# Design review: a minibinder for a Deinococcus DUF4364 protein

Target, a DUF4364 domain-containing protein from Deinococcus (possibly a single domain of it): MTIAQLPLLPLYILGALQQGPRTSLELYREVPFPVAFPQLRAILDHLQQAFLVRTIGTLRQTQYELCPQTIPCADGYTEEQFTLVLELLNLYRTELELSRVTRLERTCVHQILAAALQQHLVEMTCVGNLQIYTKHVTTRTGHTI

Starting binder, 68 residues: SMLLRSALEFLKDYYGDDKDILDELYYAVEDGRPKSEIKAIIRRLMNGNITPKETERFAELVIMLGQN

Predicted starting complex, target first:
């Protein structure tokens, strides 16, 4: 892989994962240019940290897949709704729990979480099939607890 | 699309002084601009260090990401 092609690697990975889950070895073989396997793994780790991909499966057959993306709400969300959701994220919460507590439609909560992730205000952790969210450790609320 | 936006924001960590070009790429894809225009933006982003075949593949990829 040339230095000029390194920034393309995340996009190739995301494009491949749109077709379905892949192991790291499958991704390594599908990239259309030579890449060092440690660089591929580093990019996968960074994509996980950015909540664009997640792992599924067992330790022996770990696959990567895209994290679920927001389904647009017909009306979108308001700043008040955004703030309401973020205030609840001083604790780890699921999307469903946030929907129930706020009484917002799940798709609206999904949109809010996607935006907050993109702004690095919130982080998501996958535990098996469960996605839990909390405020990013570097947020301005870091002095609580 | 949120996937394309998130992907291009992720790439900004790799393109210090080229962050404005990544935003330009995002809006061109979202506005449905011609593929020839998207390819021109990609060539500027890569400082010409990309082959025509790679440029075509890159353009197809960002267009596909923008549809989802």
């Amino acid at each position: 892989m040339t230095i000029a092609q390194l920034p393309l690697l995340p996009l190739y990975i995301l494009g491949a994962l749109q077709q379905g889950p892949r192991t790291s070895l499958e991704l390594y073989r599908e990239v259309p240019f030579p890449v060092a396997f440690p660089q591929l793994r580093a990019i996968l780790d960074h994509l996980q940290q950015a909540f664009l991909v997640r792992t599924i499966g067992t330790l022996r057959q770990t696959q990567y897949e895209l994290c679920p993306q927001t389904i647009p709400c017909a009306d979108g969300y308001t700043e008040e709704q955004f703030t309401l959701v973020l205030e609840l994220l001083n604790l780890y919460r699921t999307e469903l729990e946030l929907s129930r507590v706020t009484r917002l439609e799940r798709t609206c909560v999904h949109q809010i979480l996607a935006a907050a992730l993109q702004q690095h205000l919130v982080e998501m952790t996958c535990v098996g099939n469960l996605q839990i969210y909390t405020k990013h450790v570097t947020t301005r609320t870091g002095h609580t607890i | 699309s949120m996937l394309l936006r998130s992907a291009l924001e992720f790439l900004k960590d790799y393109y210090g002084d080229d962050k404005d070009i990544l935003d330009e790429l995002y809006y061109a894809v979202e506005d449905g601009r011609p593929k020839s225009e998207i390819k021109a933006i990609i060539r500027r982003l890569m400082n010409g260090n990309i082959t025509p075949k790679e440029t075509e593949r890159f353009a197809e990829l960002v267009i596909m990401l923008g549809q989802n």

The site was a mostly helical surface formed by the target's N-terminal stretch, the segment from I43 to L52 and a few outlying residues. The binder faced it mainly with helices 1 and 4. All structures and outcomes here came from prediction rather than measurement, and real binding may differ.

Every mutation was in the binder. Each mutant was built on the baseline, the best design up to that point, and replaced it only by outperforming it.

## 1. L3Q+S6N

In helix 1, L3 rested against target Q18 and L66, while S6 grazed target L52. The pair was predicted to impair binding. The mutant could not be placed reliably on the target. A polar amide may have been a poor substitute for leucine beside target L66, though S6N could also have contributed.

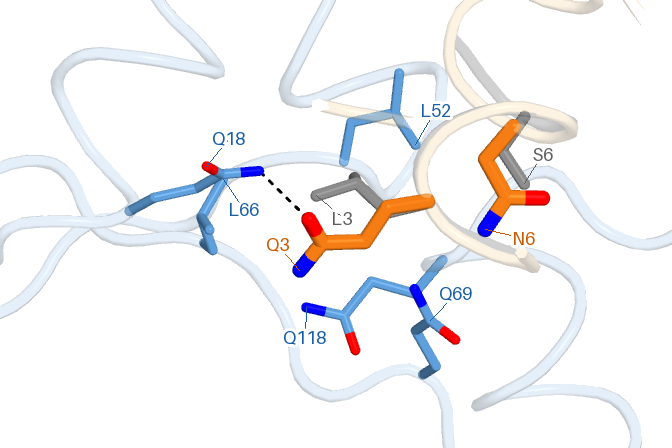
L3Q+S6N near target Q18, L52 and L66, with old side chains in gray, new ones in orange and target residues in blue. Throughout, dashed lines are the polar contacts of just the one model drawn; the description keeps to bonds found in a majority of the models.

## 2. R5V

R5, in helix 1, had no consistent contact with the target. Valine there was predicted to be harmful. It made no lasting contact either, but the binder shifted. The contacts offered no explanation, although valine's low helix propensity may have mattered.

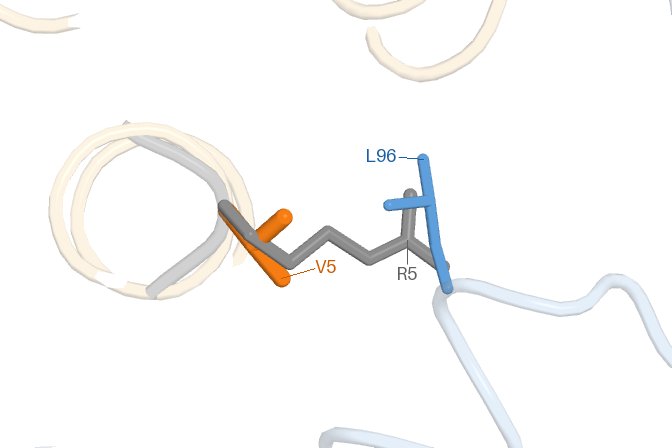
R5V near target L96, with the old binder overlaid on the new pose.

## 3. E9P+F58Y

E9 in helix 1 made no stable contact, whereas F58 in helix 4 lay against target L8 and L11. This combination was predicted to be severely damaging. No dependable binding pose emerged. Proline could have disrupted helix 1, and tyrosine would have brought a hydroxyl into a nonpolar patch, so either was a plausible cause.

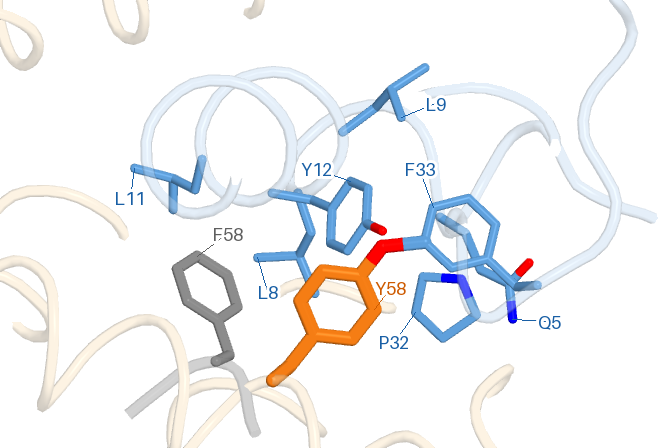
F58Y among target L8, L11, Y12, P32 and F33.

## 4. L8F

Binder L8, in helix 1, had no regular partner on the target. Phenylalanine was predicted to improve binding, and the mutant became the baseline. The ring only brushed target L11, but the pose moved, letting binder Y14 pack against target H46 and binder Y15 against target L6. The benefit probably came from this reseating of helix 1.

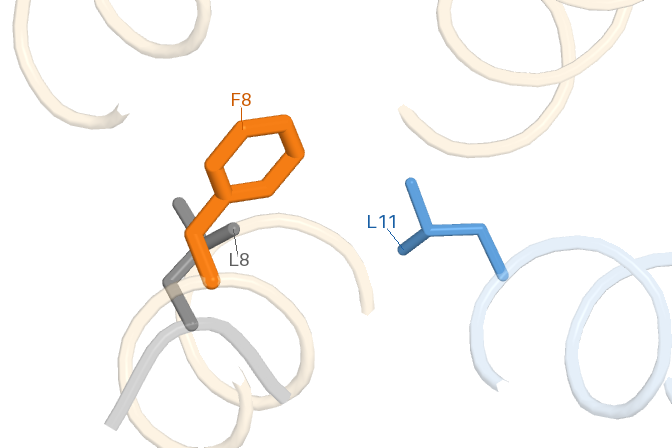
L8F beside target L11.

## 5. M46F+L61F

M46 in helix 3 touched target L8, and L61 in helix 4 touched target L11 and Y12. Together the mutations were predicted to be harmful. F46 met target I3, A4 and P7, while F61 met target L8, Y12, P32 and F33. As the binder shifted, its R57 hydrogen-bonded to the backbone of target P32, but neither position 61 nor binder L65 still packed on target L11. The bulkier rings may have pushed helix 4 off that leucine.

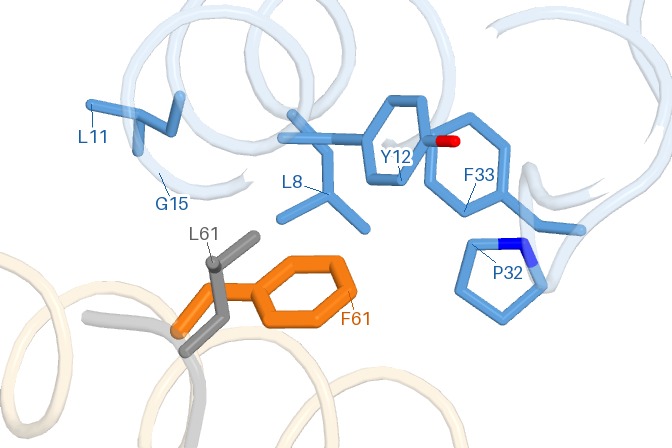
L61F among target L8, L11, Y12, P32 and F33.

## 6. L45F

L45, in helix 3, did not reliably reach the target. The larger ring was predicted to impair binding. F45 did reach target P7, but the pose changed, and binder L3 traded target Q69 for L14. The new nonpolar contact apparently did not make up for the rearrangement.

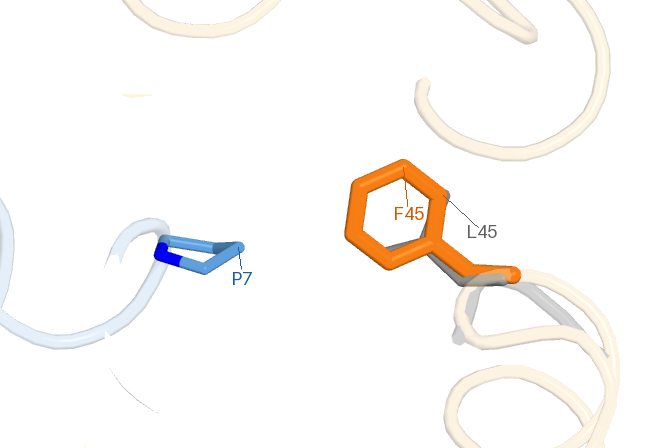
L45F beside target P7, with the old binder overlaid on the new pose.

## 7. R57M+M64K

In helix 4, R57 leaned on target P32 and M64 on target G15. The double mutation was predicted to be advantageous and was carried forward. M57 covered both target P32 and F33, and K64 lightly touched target Q18 and Q19. In the adjusted pose, binder F58 gained target P7 and binder V62 gained target L11. Methionine plausibly suited the nonpolar loop residues, and lysine the polar rim, but their effects were not separated.

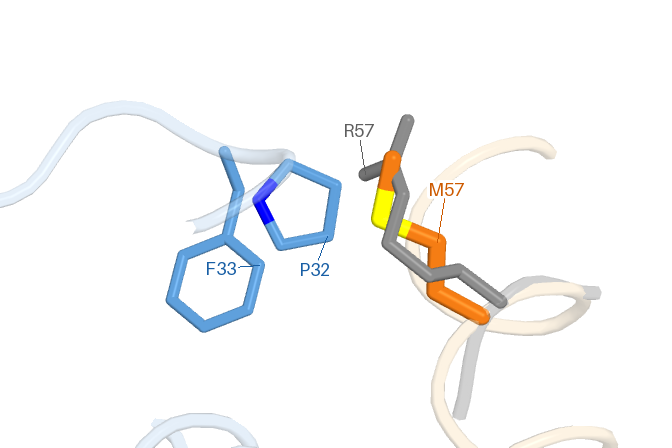
R57M beside target P32 and F33, with the old binder overlaid on the new pose.

## 8. K12R+D17F

Neither K12 in helix 1 nor D17 in the following loop held a steady contact. Changing both was predicted to improve binding, giving a new baseline. F17 packed against target P7, while R12 sat near the like charge of target R106. The pose shifted: binder Y14 left target I43 to pack on A50 and hydrogen-bond to its backbone, binder Y15 picked up target I43, and binder L11 lost target P10 and L11. Aromatic rings pack well on proline, making F17 the likelier contributor, though it was not tested alone.

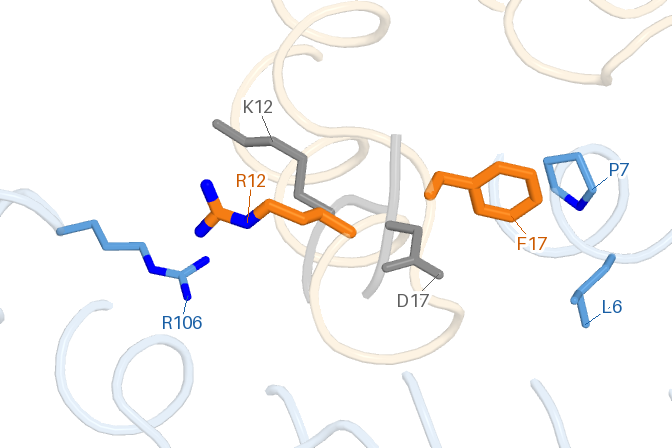
K12R+D17F with target L6, P7 and R106, the old binder overlaid on the new pose.

## 9. D18G+E30M

D18 in the loop and E30 in helix 2 both lacked persistent target contacts. These substitutions were predicted to be helpful and joined the baseline. Neither new residue engaged the target. Binder M46 gained target A4, while binder Y14 lost its bond to the target A50 backbone and binder Y15 its packing on target H46. These changes did not explain the gain, which may have arisen from loop flexibility or reduced negative charge.

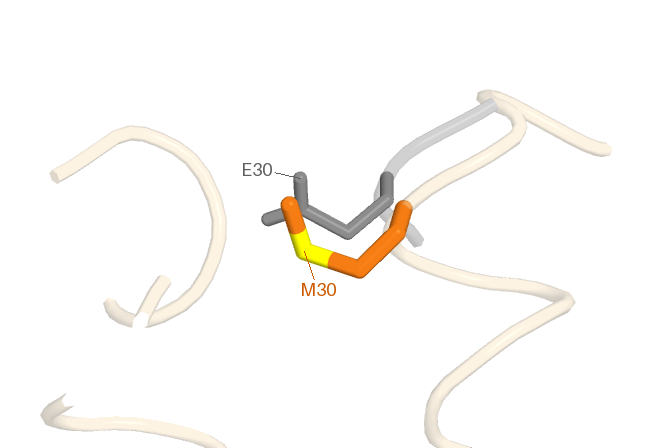
E30M, with no target residue close enough to be drawn.

## 10. E54F

E54, in helix 4, hydrogen-bonded to target T2 and packed against target A4 and L8. Phenylalanine in its place was predicted to be damaging. Of those partners, the ring kept only L8. Binder L11 regained target L11, but binder Y15 lost its hydrogen bond to target H46, binder M46 lost target I3, and binder M57 lost target P32. This edge of the site seemed to need a polar group that phenylalanine could not supply.

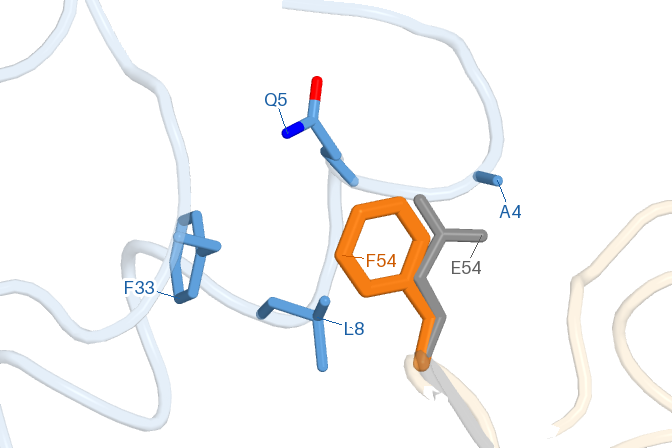
E54F near target A4, Q5, L8 and F33, with the old binder overlaid on the new pose.

## 11. M46F+K64I

M46 now lay against target I3, A4 and P7, and K64 skimmed target G15, Q18 and Q19. The prediction was that this pair would impair binding. F46 lost target I3, and I64 only grazed target Q18. Also gone were binder Y15's hydrogen bond to target H46, binder E54's contact with target A4 and binder V62's with target L11. Both mutants containing M46F fell short, hinting that flexible methionine fitted better, though each carried another mutation.

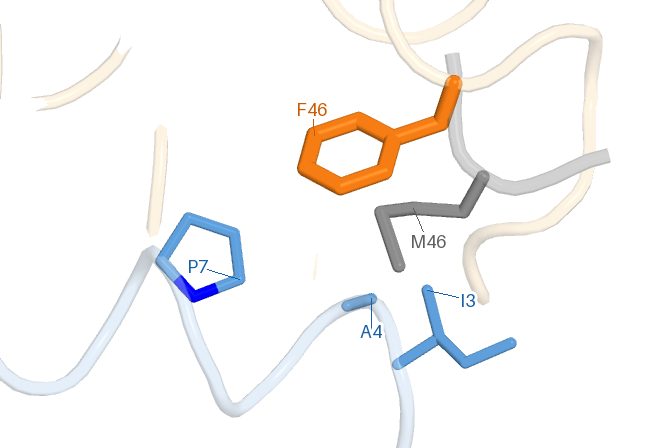
M46F beside target I3, A4 and P7.

## 12. A7P+I50A

A7 in helix 1 sat in light contact with target L11, L14 and L52, and I50, in a loop, packed on target A4. The mutations were predicted to be highly damaging. The complex had no trustworthy pose. Proline probably distorted a key interface helix, and alanine may have been too short to reach target A4.

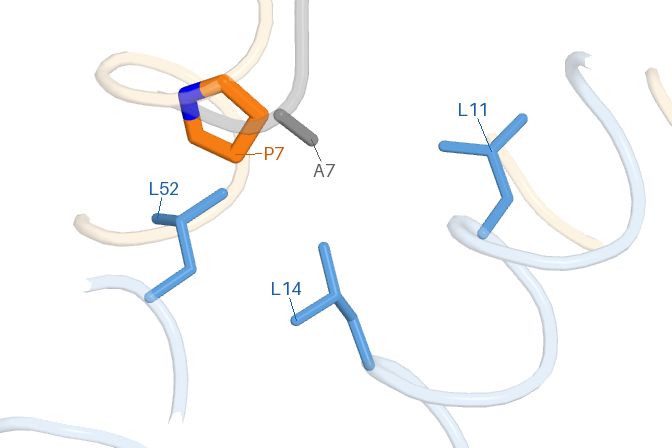
A7P near target L11, L14 and L52, with the mutant overlaid on the earlier design's pose.

## 13. L3M+Y15F

L3 contacted target L14, Q18, L66 and Q69, while Y15 packed on target L6 and hydrogen-bonded to target H46. Although conservative, the changes were predicted to be harmful. M3 retained only target L14 and L66. F15 spread over target L6, P7 and P10 but had no hydroxyl for H46. Binder Y14 took over that bond while leaving target A50, and binder F58 lost target P7. Either leucine's branched shape or tyrosine's hydroxyl may have been missed.

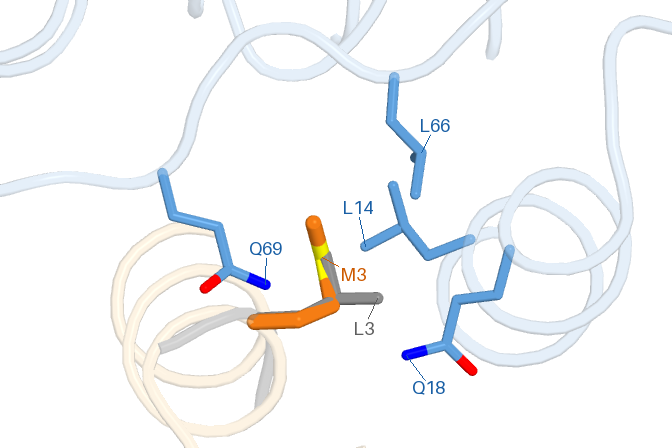
L3M among target L14, Q18, L66 and Q69, with the old binder overlaid on the new pose.

## 14. F10Y+Y15I

F10 in helix 1 nestled among target P10, H46, L47, A50 and L52, and Y15 contacted target L6 and H46. This mutant was predicted to impair binding. Y10 kept the packing and added a hydrogen bond to target H46, while I15 held only target L6. Binder S6 bonded to target R100, but binder V62 lost target L11. As in mutant 13, bonding to H46 from another position did not appear to compensate for losing Y15, though the hydroxyl on Y10 may have had its own cost.

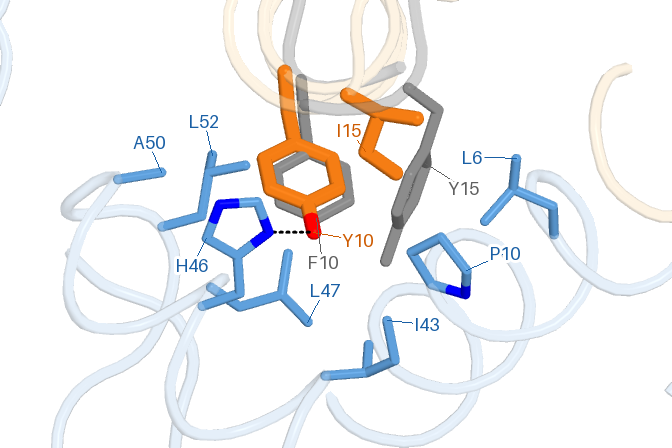
F10Y+Y15I with target L6, P10, H46, L47, A50 and L52, the old binder overlaid on the new pose.

## 15. F17N+I50V

The loop residues F17 and I50 covered target P7 and A4, respectively. Replacing them was predicted to impair binding severely. N17 made no lasting contact, and V50 scarcely reached target A4. The binder shifted, and its Y14 replaced Y15 as the hydrogen-bond partner of target H46. Weakening both nonpolar contacts at once probably loosened the hold on the target's first helix.

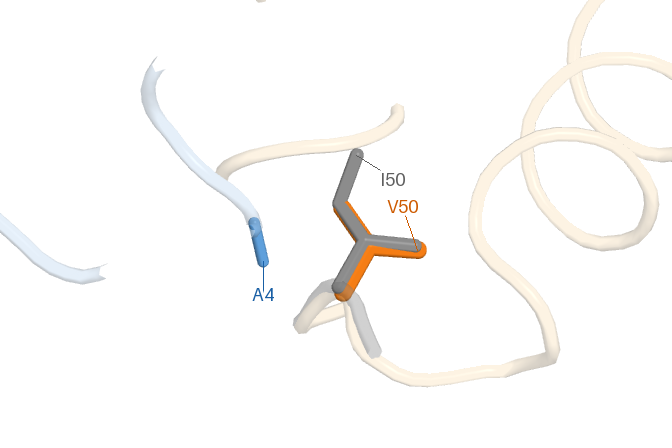
I50V beside target A4, with the old binder overlaid on the new pose.

## 16. I50P+F58L

I50 rested on target A4, and F58 spanned target P7, L8 and L11. A harmful effect was predicted for this pair. P50 made only glancing contact with target A4, and L58 no longer reached target L11. Binder M46, E54 and M57 lost target I3, A4 and L8, respectively, despite new peripheral contacts with target R100 and R106. The smaller side chains likely left the nonpolar surface underfilled.

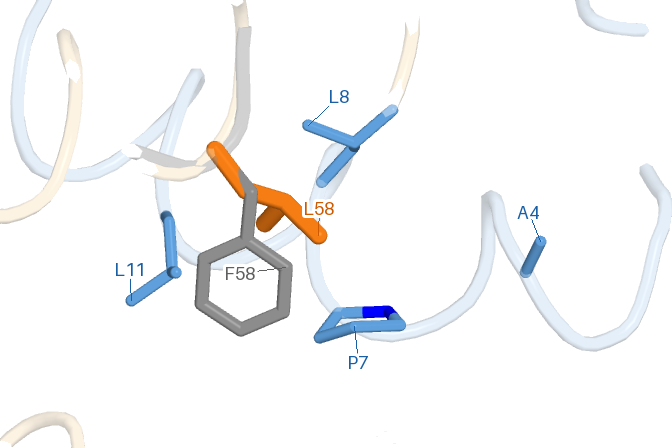
F58L with target A4, P7, L8 and L11, the old binder overlaid on the new pose.

## The best design and what the target favors

Mutant 9 was the best design, carrying L8F+K12R+D17F+D18G+E30M+R57M+M64K. It was predicted to bind far better than the starting binder, with a confidently modelled interface.

Final sequence: SMLLRSAFEFLRDYYGFGKDILDELYYAVMDGRPKSEIKAIIRRLMNGNITPKETEMFAELVIKLGQN

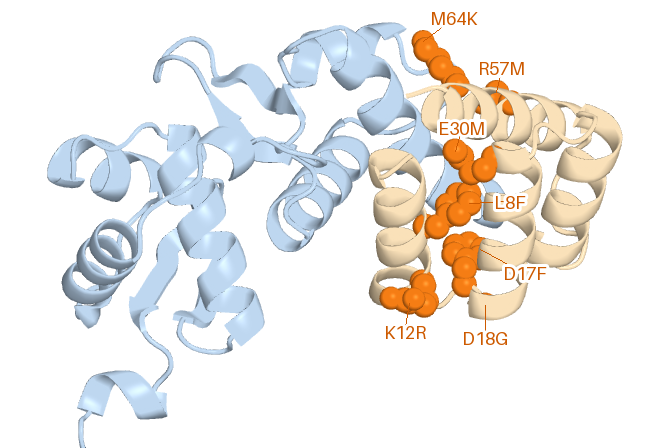
The final complex, with the target in pale blue, the binder in pale orange and side chains that differ from the start as orange spheres.

The predictions favored close nonpolar coverage of the target's N-terminal helical surface. Binder F58, L61, V62 and L65 covered target L11 and its neighbors, binder F17 covered target P7, and binder M46 and I50 covered target A4. Flanking these, binder M57 lay on target P32 and F33, binder F10 sat between target P10 and the H46 to L52 segment, and binder L3 lay on target L14 and L66. Phenylalanine at binder position 8 helped despite little direct contact.

At the edges, the predictions favored polar groups: binder E54 for target T2 and the hydroxyl of binder Y15 for target H46. They disfavored proline in helix 1, valine at binder position 5, smaller residues at 50, and phenylalanine at 45, 46, 54 or 61. Apart from positions 5, 8, 45 and 54, these preferences rested on contacts and paired mutations, so the role of each individual residue remained an inference.